The target is an SsgA family sporulation/cell division regulator from Actinomycetes.

Target sequence: MNSSSTVSAELGLRLVVPDRTTVPLLAGLEYAADDPYAIRMAFYVGNDEPVEWIFARELLTVGIVRKVGDGDVEVWPAGPDDTTLNIALSSPFGNALFEVPLSPLADFLHRTYQVVPAGQESEFVDMDAELENLLWPS

Starting binder sequence: SLSEETIERLRDFAEELEEVLEDAEKYYKGGFYDPAEVNREVRYAVEEFYPEEEARNVFKRLKRLSIEALFELVEAIRERVEEEEAQ

Computed backbone of the complex, before any changes:
């Protein structure tokens, strides 16, 4: 049972709430080479199942350098000496601002690029296998 | 080579899947989304074109893929249809 290459990390981040208070959270990050465009981020809130979102790898990577995003998500470096990455999300449940330590996130992204280099993502998705499953589902 | 019936099913499935993904881009705008929402719509598309047991197996693989990878699959399906029609 061989699996595709995966990269995982766990990092502590902060949720910014009103009155400039922050709440510490843990987040799990997952990347799989056979779905090379996406970072799966799971936020551990309380005792329940984590809340999971998918981020484009490119969005996070550019956001480490300069403000990017539109509409429902914006990502930008912040804090003294750009040591924090801000992620602002808009959702039907309201707005959220996360302060993510920039260096651990950058290390995780670097590890994903060692597995699947930028610009080569399509080479790592096995479209022949996916087509075969559509033709002859077992 | 594939039967005409199979080729038509693949073409129609690719069209339906593409519509699901284009609608889902409202959630993907800005580069993030809730995978449970997208996967529910993908499952409905699979169930339209495959019987129950086959649909379960097809969906099990597709739910692992992000929206961008699913768009590439749509293109791969269309390329295969064109190859079959050229024979």
């Amino acid at each position: 049972m061989n699996s595709s290459s995966t990269v995982s990390a766990e990092l502590g981040l902060r949720l910014v709430v009103p009155d400039r208070t922050t709440v510490p959270l843990l987040a799990g990050l997952e990347y799989a080479a056979d779905d090379p465009y996406a970072i799966r981020m799971a936020f551990y809130v309380g005792n329940d199942e984590p809340v999971e979102w998918i981020f484009a790898r490119e969005l996070l990577t550019v956001g480490i350098v300069r403000k990017v995003g539109d509409g429902d998500v914006e990502v930008w470096p912040a804090g003294p000496d750009d040591t924090t990455l801000n992620i602002a999300l808009s959702s039907p449940f309201g707005n959220a601002l996360f302060e993510v330590p920039l260096s651990p996130l950058a290390d995780f992204l670097h590890r994903t690029y060692q597995v699947v280099p930028a610009g080569q993502e399509s080479e790592f998705v096995d479209m022949d296998a996916e087509l075969e499953n559509l033709l002859w589902p077992s | 080579s594939l039967s005409e019936e199979t080729i038509e099913r693949l073409r129609d499935f690719a069209e339906e899947l593409e519509e699901v993904l284009e609608d889902a881009e409202k959630y993907y705008k800005g580069g993030f989304y809730d995978p449970a929402e997208v996967n529910r719509e993908v499952r409905y598309a699979v169930e339209e074109f495959y019987p129950e047991e086959e649909a379960r197996n097809v969906f099990k693989r597709l739910k692992r893929l992000s929206i961008e990878a699913l768009f590439e699959l749509v293109e791969a399906i269309r390329e295969r249809v064109e190859e079959e029609e050229a024979q």

Every structure and effect described here is predicted, and none rests on a binding measurement.

Round 1 gives the binder tyrosine in place of Phe13, methionine in place of Phe32, and phenylalanine in place of both Tyr50 and Leu65. Phe13 and Tyr50 touch target Leu134, Leu65 meets target Glu130, and Phe32 nestles among target Trp53, Phe55 and Val73. The predicted loss is large. No reliable complex emerges, so no single change can be blamed.

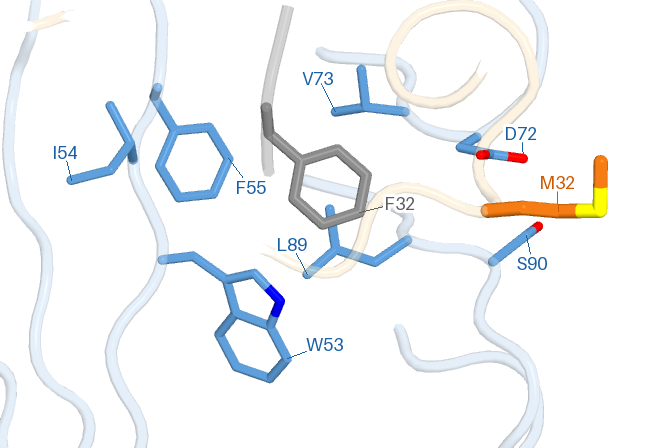
Methionine in place of Phe32, overlaid on the earlier pose near target Trp53, Phe55 and Val73, with the old side chain gray, the new one orange and target residues blue. In every panel, a dashed line is a polar contact in that particular model; the text follows the consensus of the predictions, so the two can differ.

Round 2 puts proline in place of Asp34 and alanine in place of Pro35, where the binder's strand meets its second helix. Asp34 grazes target Glu52 and Trp53, while Pro35 rests against target Glu52 and Ile54. The variant is expected to be a stronger binder and becomes the current lead. Pro34 contacts Trp53, and Ala35 forms a backbone hydrogen bond with Glu52. Alanine has the amide hydrogen that proline lacks, which may extend the strand pairing.

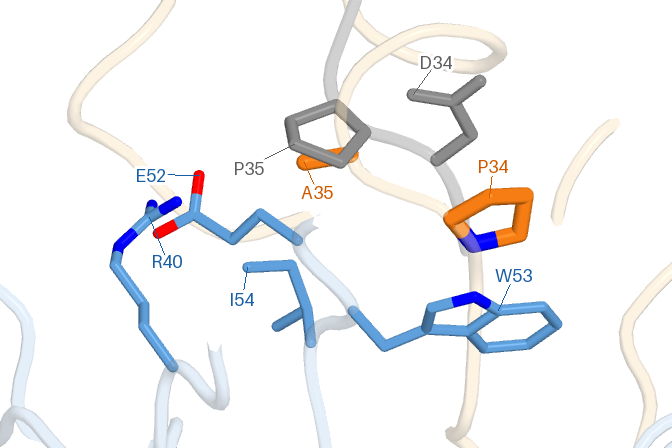
Proline in place of Asp34 and alanine in place of Pro35, beside target Glu52, Trp53 and Ile54.

Round 3 tries methionine in place of Arg61, which forms a salt bridge with target Glu130, and leucine in place of Ser66, which hydrogen-bonds to target Asp35. The calculation strongly disfavors the pair and finds no dependable pose. Greasy side chains probably make poor partners for these acids.

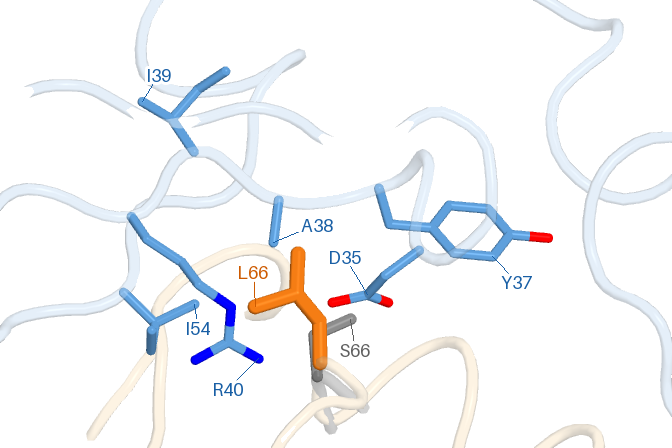
Leucine in place of Ser66, overlaid on the earlier pose near target Asp35 and Ala38.

Round 4 brings isoleucine in place of Leu65, next to target Glu130, and glutamate in place of Leu73, whose helix lies against target Met127, Glu130, Leu131 and Leu134. By the score this is far inferior, and the binder cannot be placed with confidence. Burying a negative charge among leucines, beside another acid, is a plausible cost.

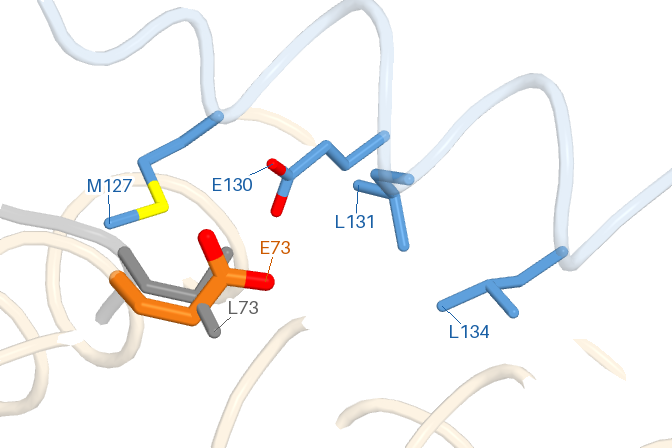
Glutamate in place of Leu73, with target Met127, Glu130, Leu131 and Leu134.

Round 5 has tyrosine in place of Pro34, which touches target Trp53, and valine in place of Glu72, which hydrogen-bonds to target Tyr37. A weaker binder is expected. Tyr34 reaches further, to target Pro92 and Phe93, and Val72 finds target Val125 and Met127. These contacts may not repay the lost Tyr37 bond and the broken salt bridge from binder Arg64 to target Asp34.

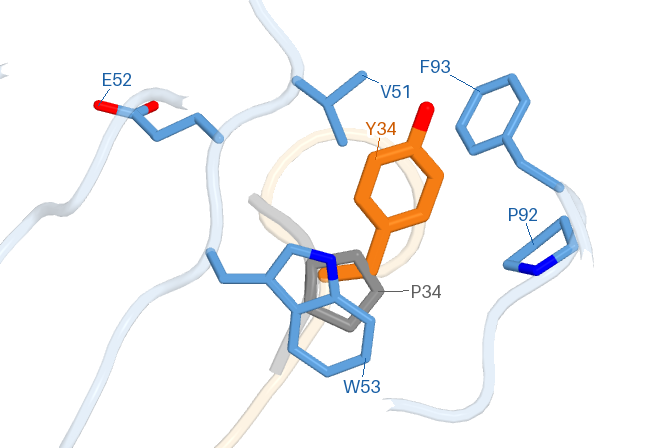
Tyrosine in place of Pro34, near target Trp53, Pro92 and Phe93.

Round 6 combines arginine in place of Lys29, glycine in place of Leu62, glutamate in place of Arg64 and isoleucine in place of Arg80. Lys29 touches target Asp70, Arg64 pairs with target Asp34, and the other two skim the target's C-terminal helix. A large predicted loss follows. Ile80 meets target Leu131, but Glu64 forfeits the salt bridge and may repel Asp34, while glycine could loosen the binder's third helix.

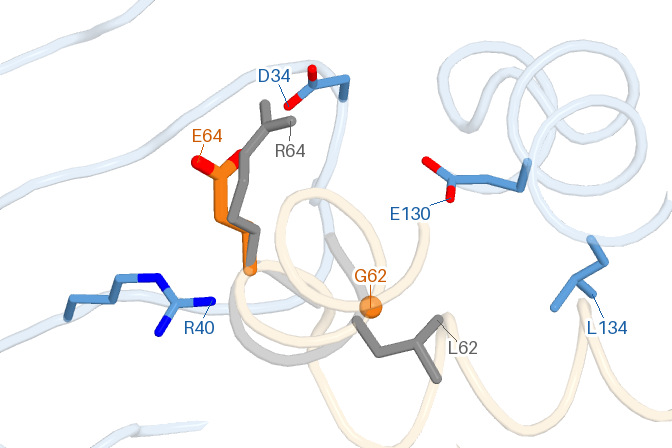
Glutamate in place of Arg64 and glycine in place of Leu62, with target Asp34, Arg40 and Glu130.

In round 7, isoleucine in place of Tyr27 accompanies tyrosine in place of Lys63. Tyr27 only brushes target Asp72 and Pro92, and Lys63 target Arg40. The result is far inferior by the score. Both new residues stay peripheral, and although binder Arg64 loses its salt bridge, the contacts hardly explain such a drop.

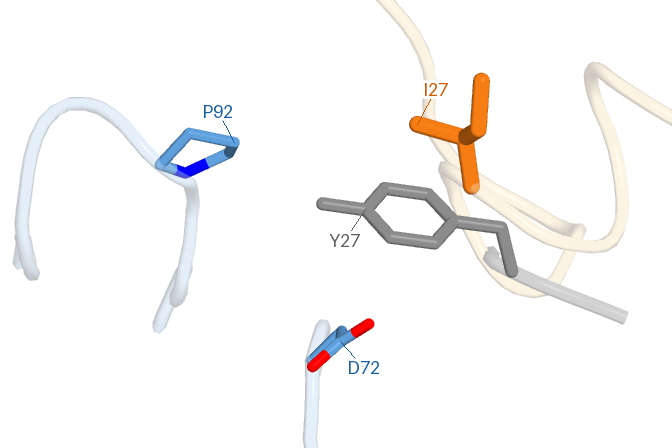
Isoleucine in place of Tyr27, near target Asp72 and Pro92.

Round 8 tests tryptophan in place of the same Tyr27, and threonine in place of Ala35, the backbone partner of target Glu52. This is expected to be a much weaker binder. Trp27 stays marginal, and Thr35 hydrogen-bonds to Glu52 without the backbone pairing. A branched side chain may fit this junction poorly.

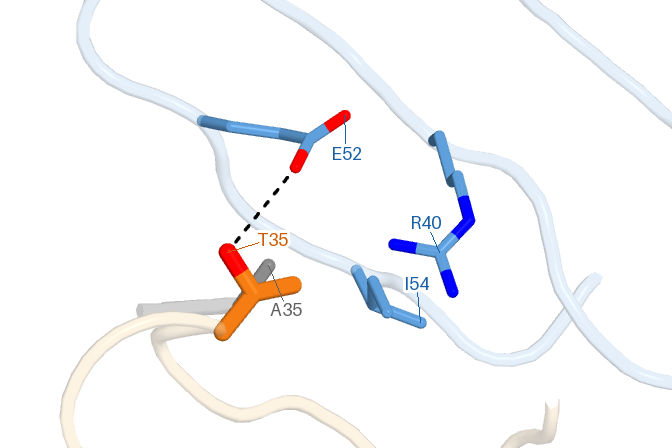
Threonine in place of Ala35, beside target Glu52 and Ile54.

Round 9 alters the fourth helix with proline in place of Glu68 and methionine in place of Glu72, both neighbors of target Tyr37. The score is essentially unchanged, so the current lead stays. Pro68 still touches Tyr37, while Met72 turns to target Val125 and Met127, perhaps offsetting its lost hydrogen bond. Binder Arg64 again loses its salt bridge, so that loss need not be decisive.

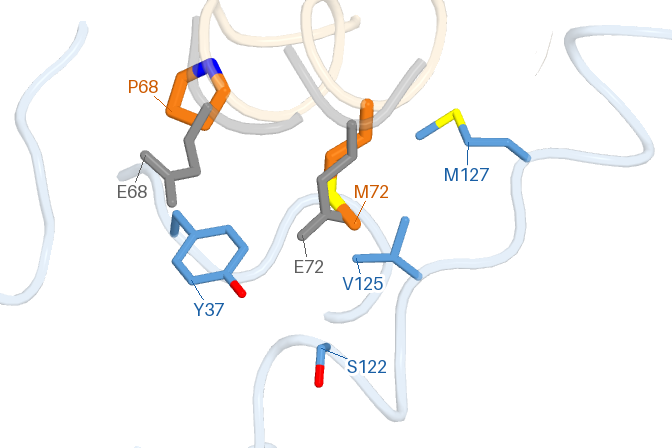
Proline in place of Glu68 and methionine in place of Glu72, with target Tyr37, Val125 and Met127.

Round 10 uses threonine in place of Val58, which touches target Pro137, and valine in place of Ile77, which touches target Leu131 and Leu134. Neither gain nor loss is predicted, and the pair is set aside. Both contacts loosen, suggesting some tolerance for conservative changes here.

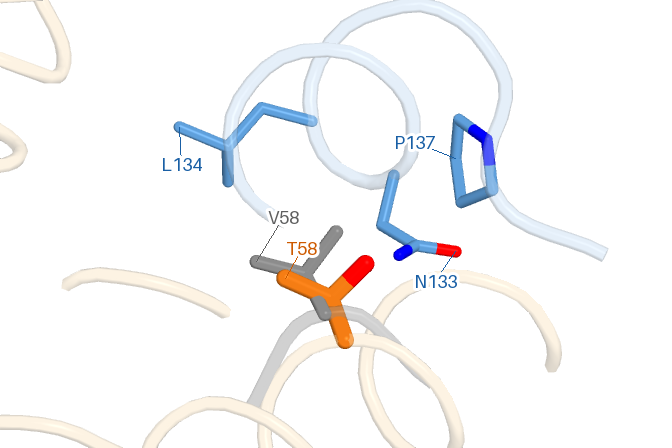
Threonine in place of Val58, near target Asn133, Leu134 and Pro137.

Round 11 introduces phenylalanine in place of Tyr33, whose backbone pairs with target Ile54, and arginine in place of Lys63, on the fringe near target Arg40. The calculation heavily disfavors them. The binder shifts, and Arg63 forms salt bridges with target Asp70 and Asp72. The backbone bonds to target Ile54 and Ala56 vanish, which likely outweighs the new charge pairs.

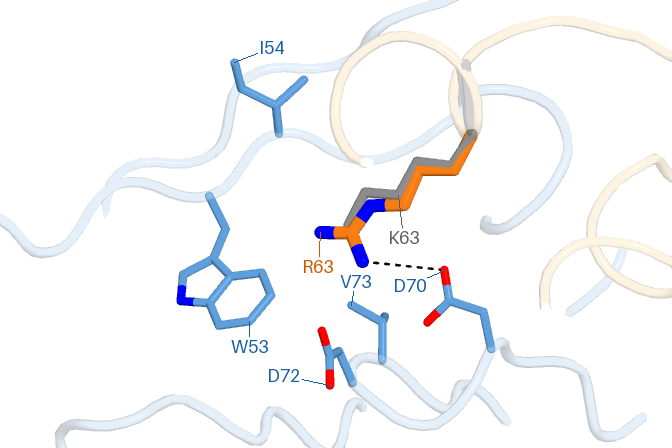
Arginine in place of Lys63, with the old binder overlaid on the new pose, near target Asp70 and Asp72.

Round 12 repeats phenylalanine in place of Tyr33, now with leucine in place of Phe13, a first-helix contact of target Leu134. Again the predicted loss is large. Both residues keep their partners, though binder Tyr50 no longer leans on Leu134, so the contacts explain little. The two rounds cast suspicion on removing the Tyr33 hydroxyl without isolating it.

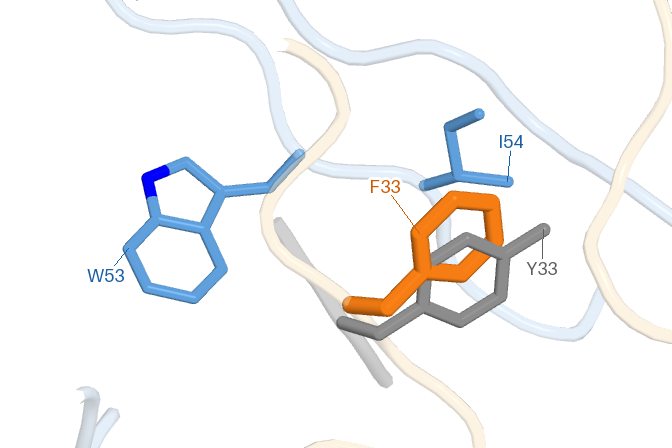
Phenylalanine in place of Tyr33, beside target Trp53 and Ile54.

Round 13 pairs alanine in place of Val58, against target Pro137, with isoleucine in place of Leu65, against target Glu130. A far weaker binder is expected. Ile65 keeps its contact, but Ala58 falls short of Pro137, and binder Asn57 and Arg64 lose polar bonds. Alanine may be too small, although Ile65 also featured in round 4.

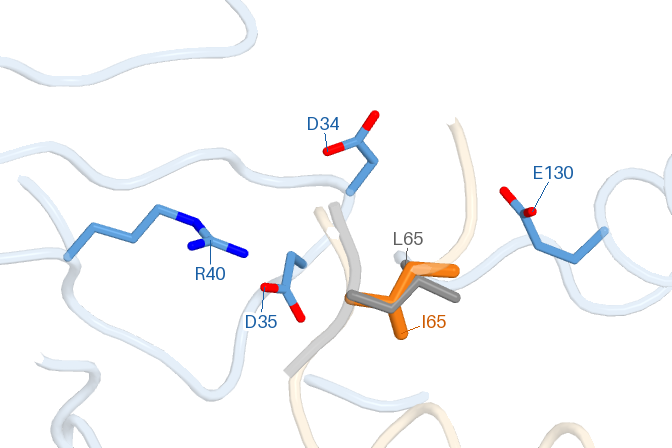
Isoleucine in place of Leu65, near target Asp34, Asp35 and Glu130.

Round 14 reworks that loop with phenylalanine in place of Leu65 and threonine in place of Ser66, the partners of target Glu130 and Asp35 respectively. The variant scores as far inferior. Phe65 still meets Glu130, while Thr66 touches target Ala38 and retains only the backbone bond to Asp35. Losing the side-chain bond may be the cost.

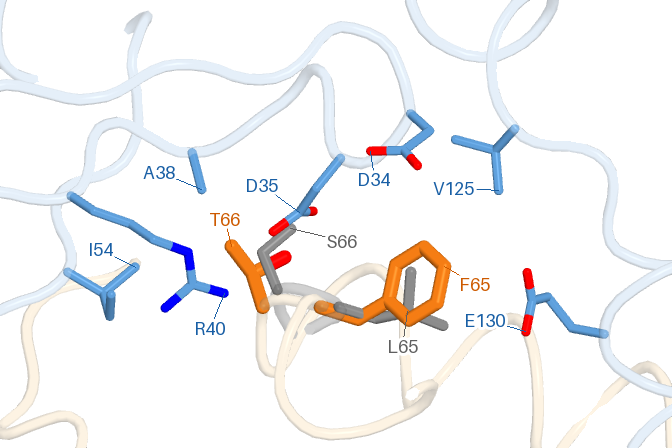
Phenylalanine in place of Leu65 and threonine in place of Ser66, with target Asp35, Ala38 and Glu130.

Round 15 offers leucine in place of Val58, beside target Pro137, and glutamine in place of Glu68, beside target Tyr37. The calculation has no real preference, and the current lead stands. Leu58 trades Pro137 for target Asn133 and Leu134, while Gln68 stays on Tyr37, whose ring apparently needs no charge at this position.

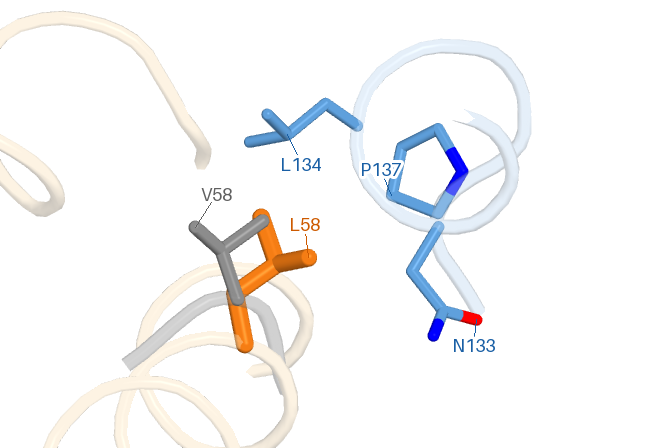
Leucine in place of Val58, near target Asn133, Leu134 and Pro137.

Round 16 makes four changes: valine in place of Phe32, glycine in place of Glu53, alanine in place of Asn57 and phenylalanine in place of Leu65. Phe32 sits among target Phe55, Leu59 and Val73, Glu53 has no lasting partner, Asn57 hydrogen-bonds to target Ser138, and Leu65 touches target Glu130. A predicted gain makes this the current lead. Val32 fits against target Trp53, Phe55 and Val73, Gly53 remains free, Ala57 meets target Pro137, and Phe65 spreads to target Asp34, Asp35 and Met127. Valine's liking for strands may help, but credit cannot be divided, and Phe65 also appeared in two large losses.

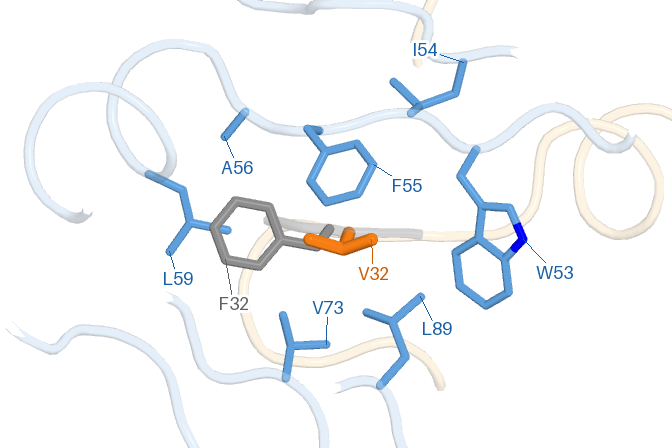
Valine in place of Phe32, among target Trp53, Phe55 and Val73.

Round 17 adds proline in place of Lys29, which skims target Asp70 and Val73, and valine in place of Ala69, which touches target Asp35. The calculation favors the pair, and both are kept. Pro29 remains peripheral, while Val69 reaches target Tyr37 and Val125, and binder Glu72 regains a Tyr37 hydrogen bond lost in round 16. Fuller hydrophobic packing is a likely reason, though proline may also stiffen its loop.

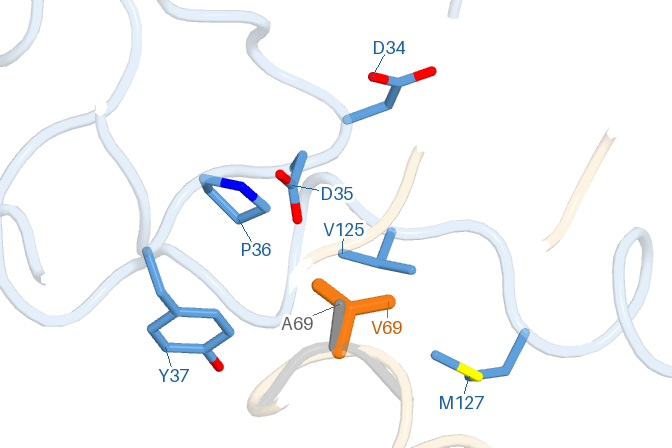
Valine in place of Ala69, near target Asp35, Tyr37 and Val125.

This design is the best overall. It carries the changes from rounds 2, 16 and 17, has a confidently modelled interface, and is far superior to the start by the score.

Final binder sequence: SLSEETIERLRDFAEELEEVLEDAEKYYPGGVYPAAEVNREVRYAVEEFYPEGEARAVFKRLKRFSIEVLFELVEAIRERVEEEEAQ

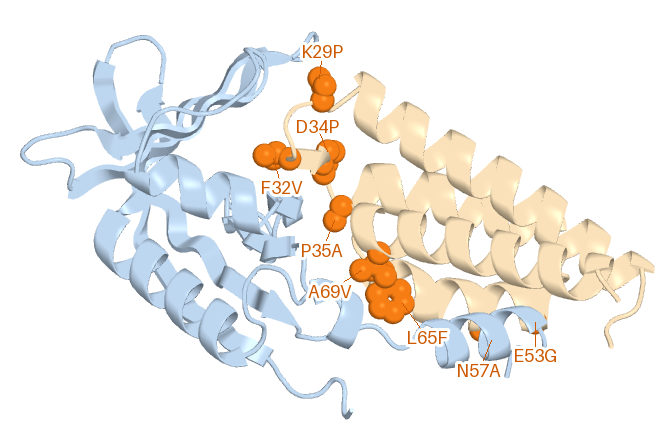
The final complex, with the target pale blue, the binder pale orange and side chains that differ from the start as orange spheres.

The predictions favor a binder whose Gly31, Tyr33 and Ala35 pair backbones with target Ala56, Ile54 and Glu52, with hydrophobic Val32 and Pro34 against target Trp53. They also favor nonpolar cover for the target's C-terminal region, from binder Phe13, Tyr50, Val58, Leu73 and Ile77, while Val69 meets target Tyr37 and Val125. Target Glu130, Asp34 and Asp35 suit binder Arg61, Arg64 and Ser66 respectively, with Phe65 lying between them. Binder positions 58, 68, 72 and 77 allow some variation.

Although each was tested only alongside other changes, the predictions argue against acids at binder positions 64 and 73, greasy or branched replacements for Arg61 and Ser66, threonine at 35, alanine at 58, isoleucine at 65, and replacing Tyr27 or Tyr33.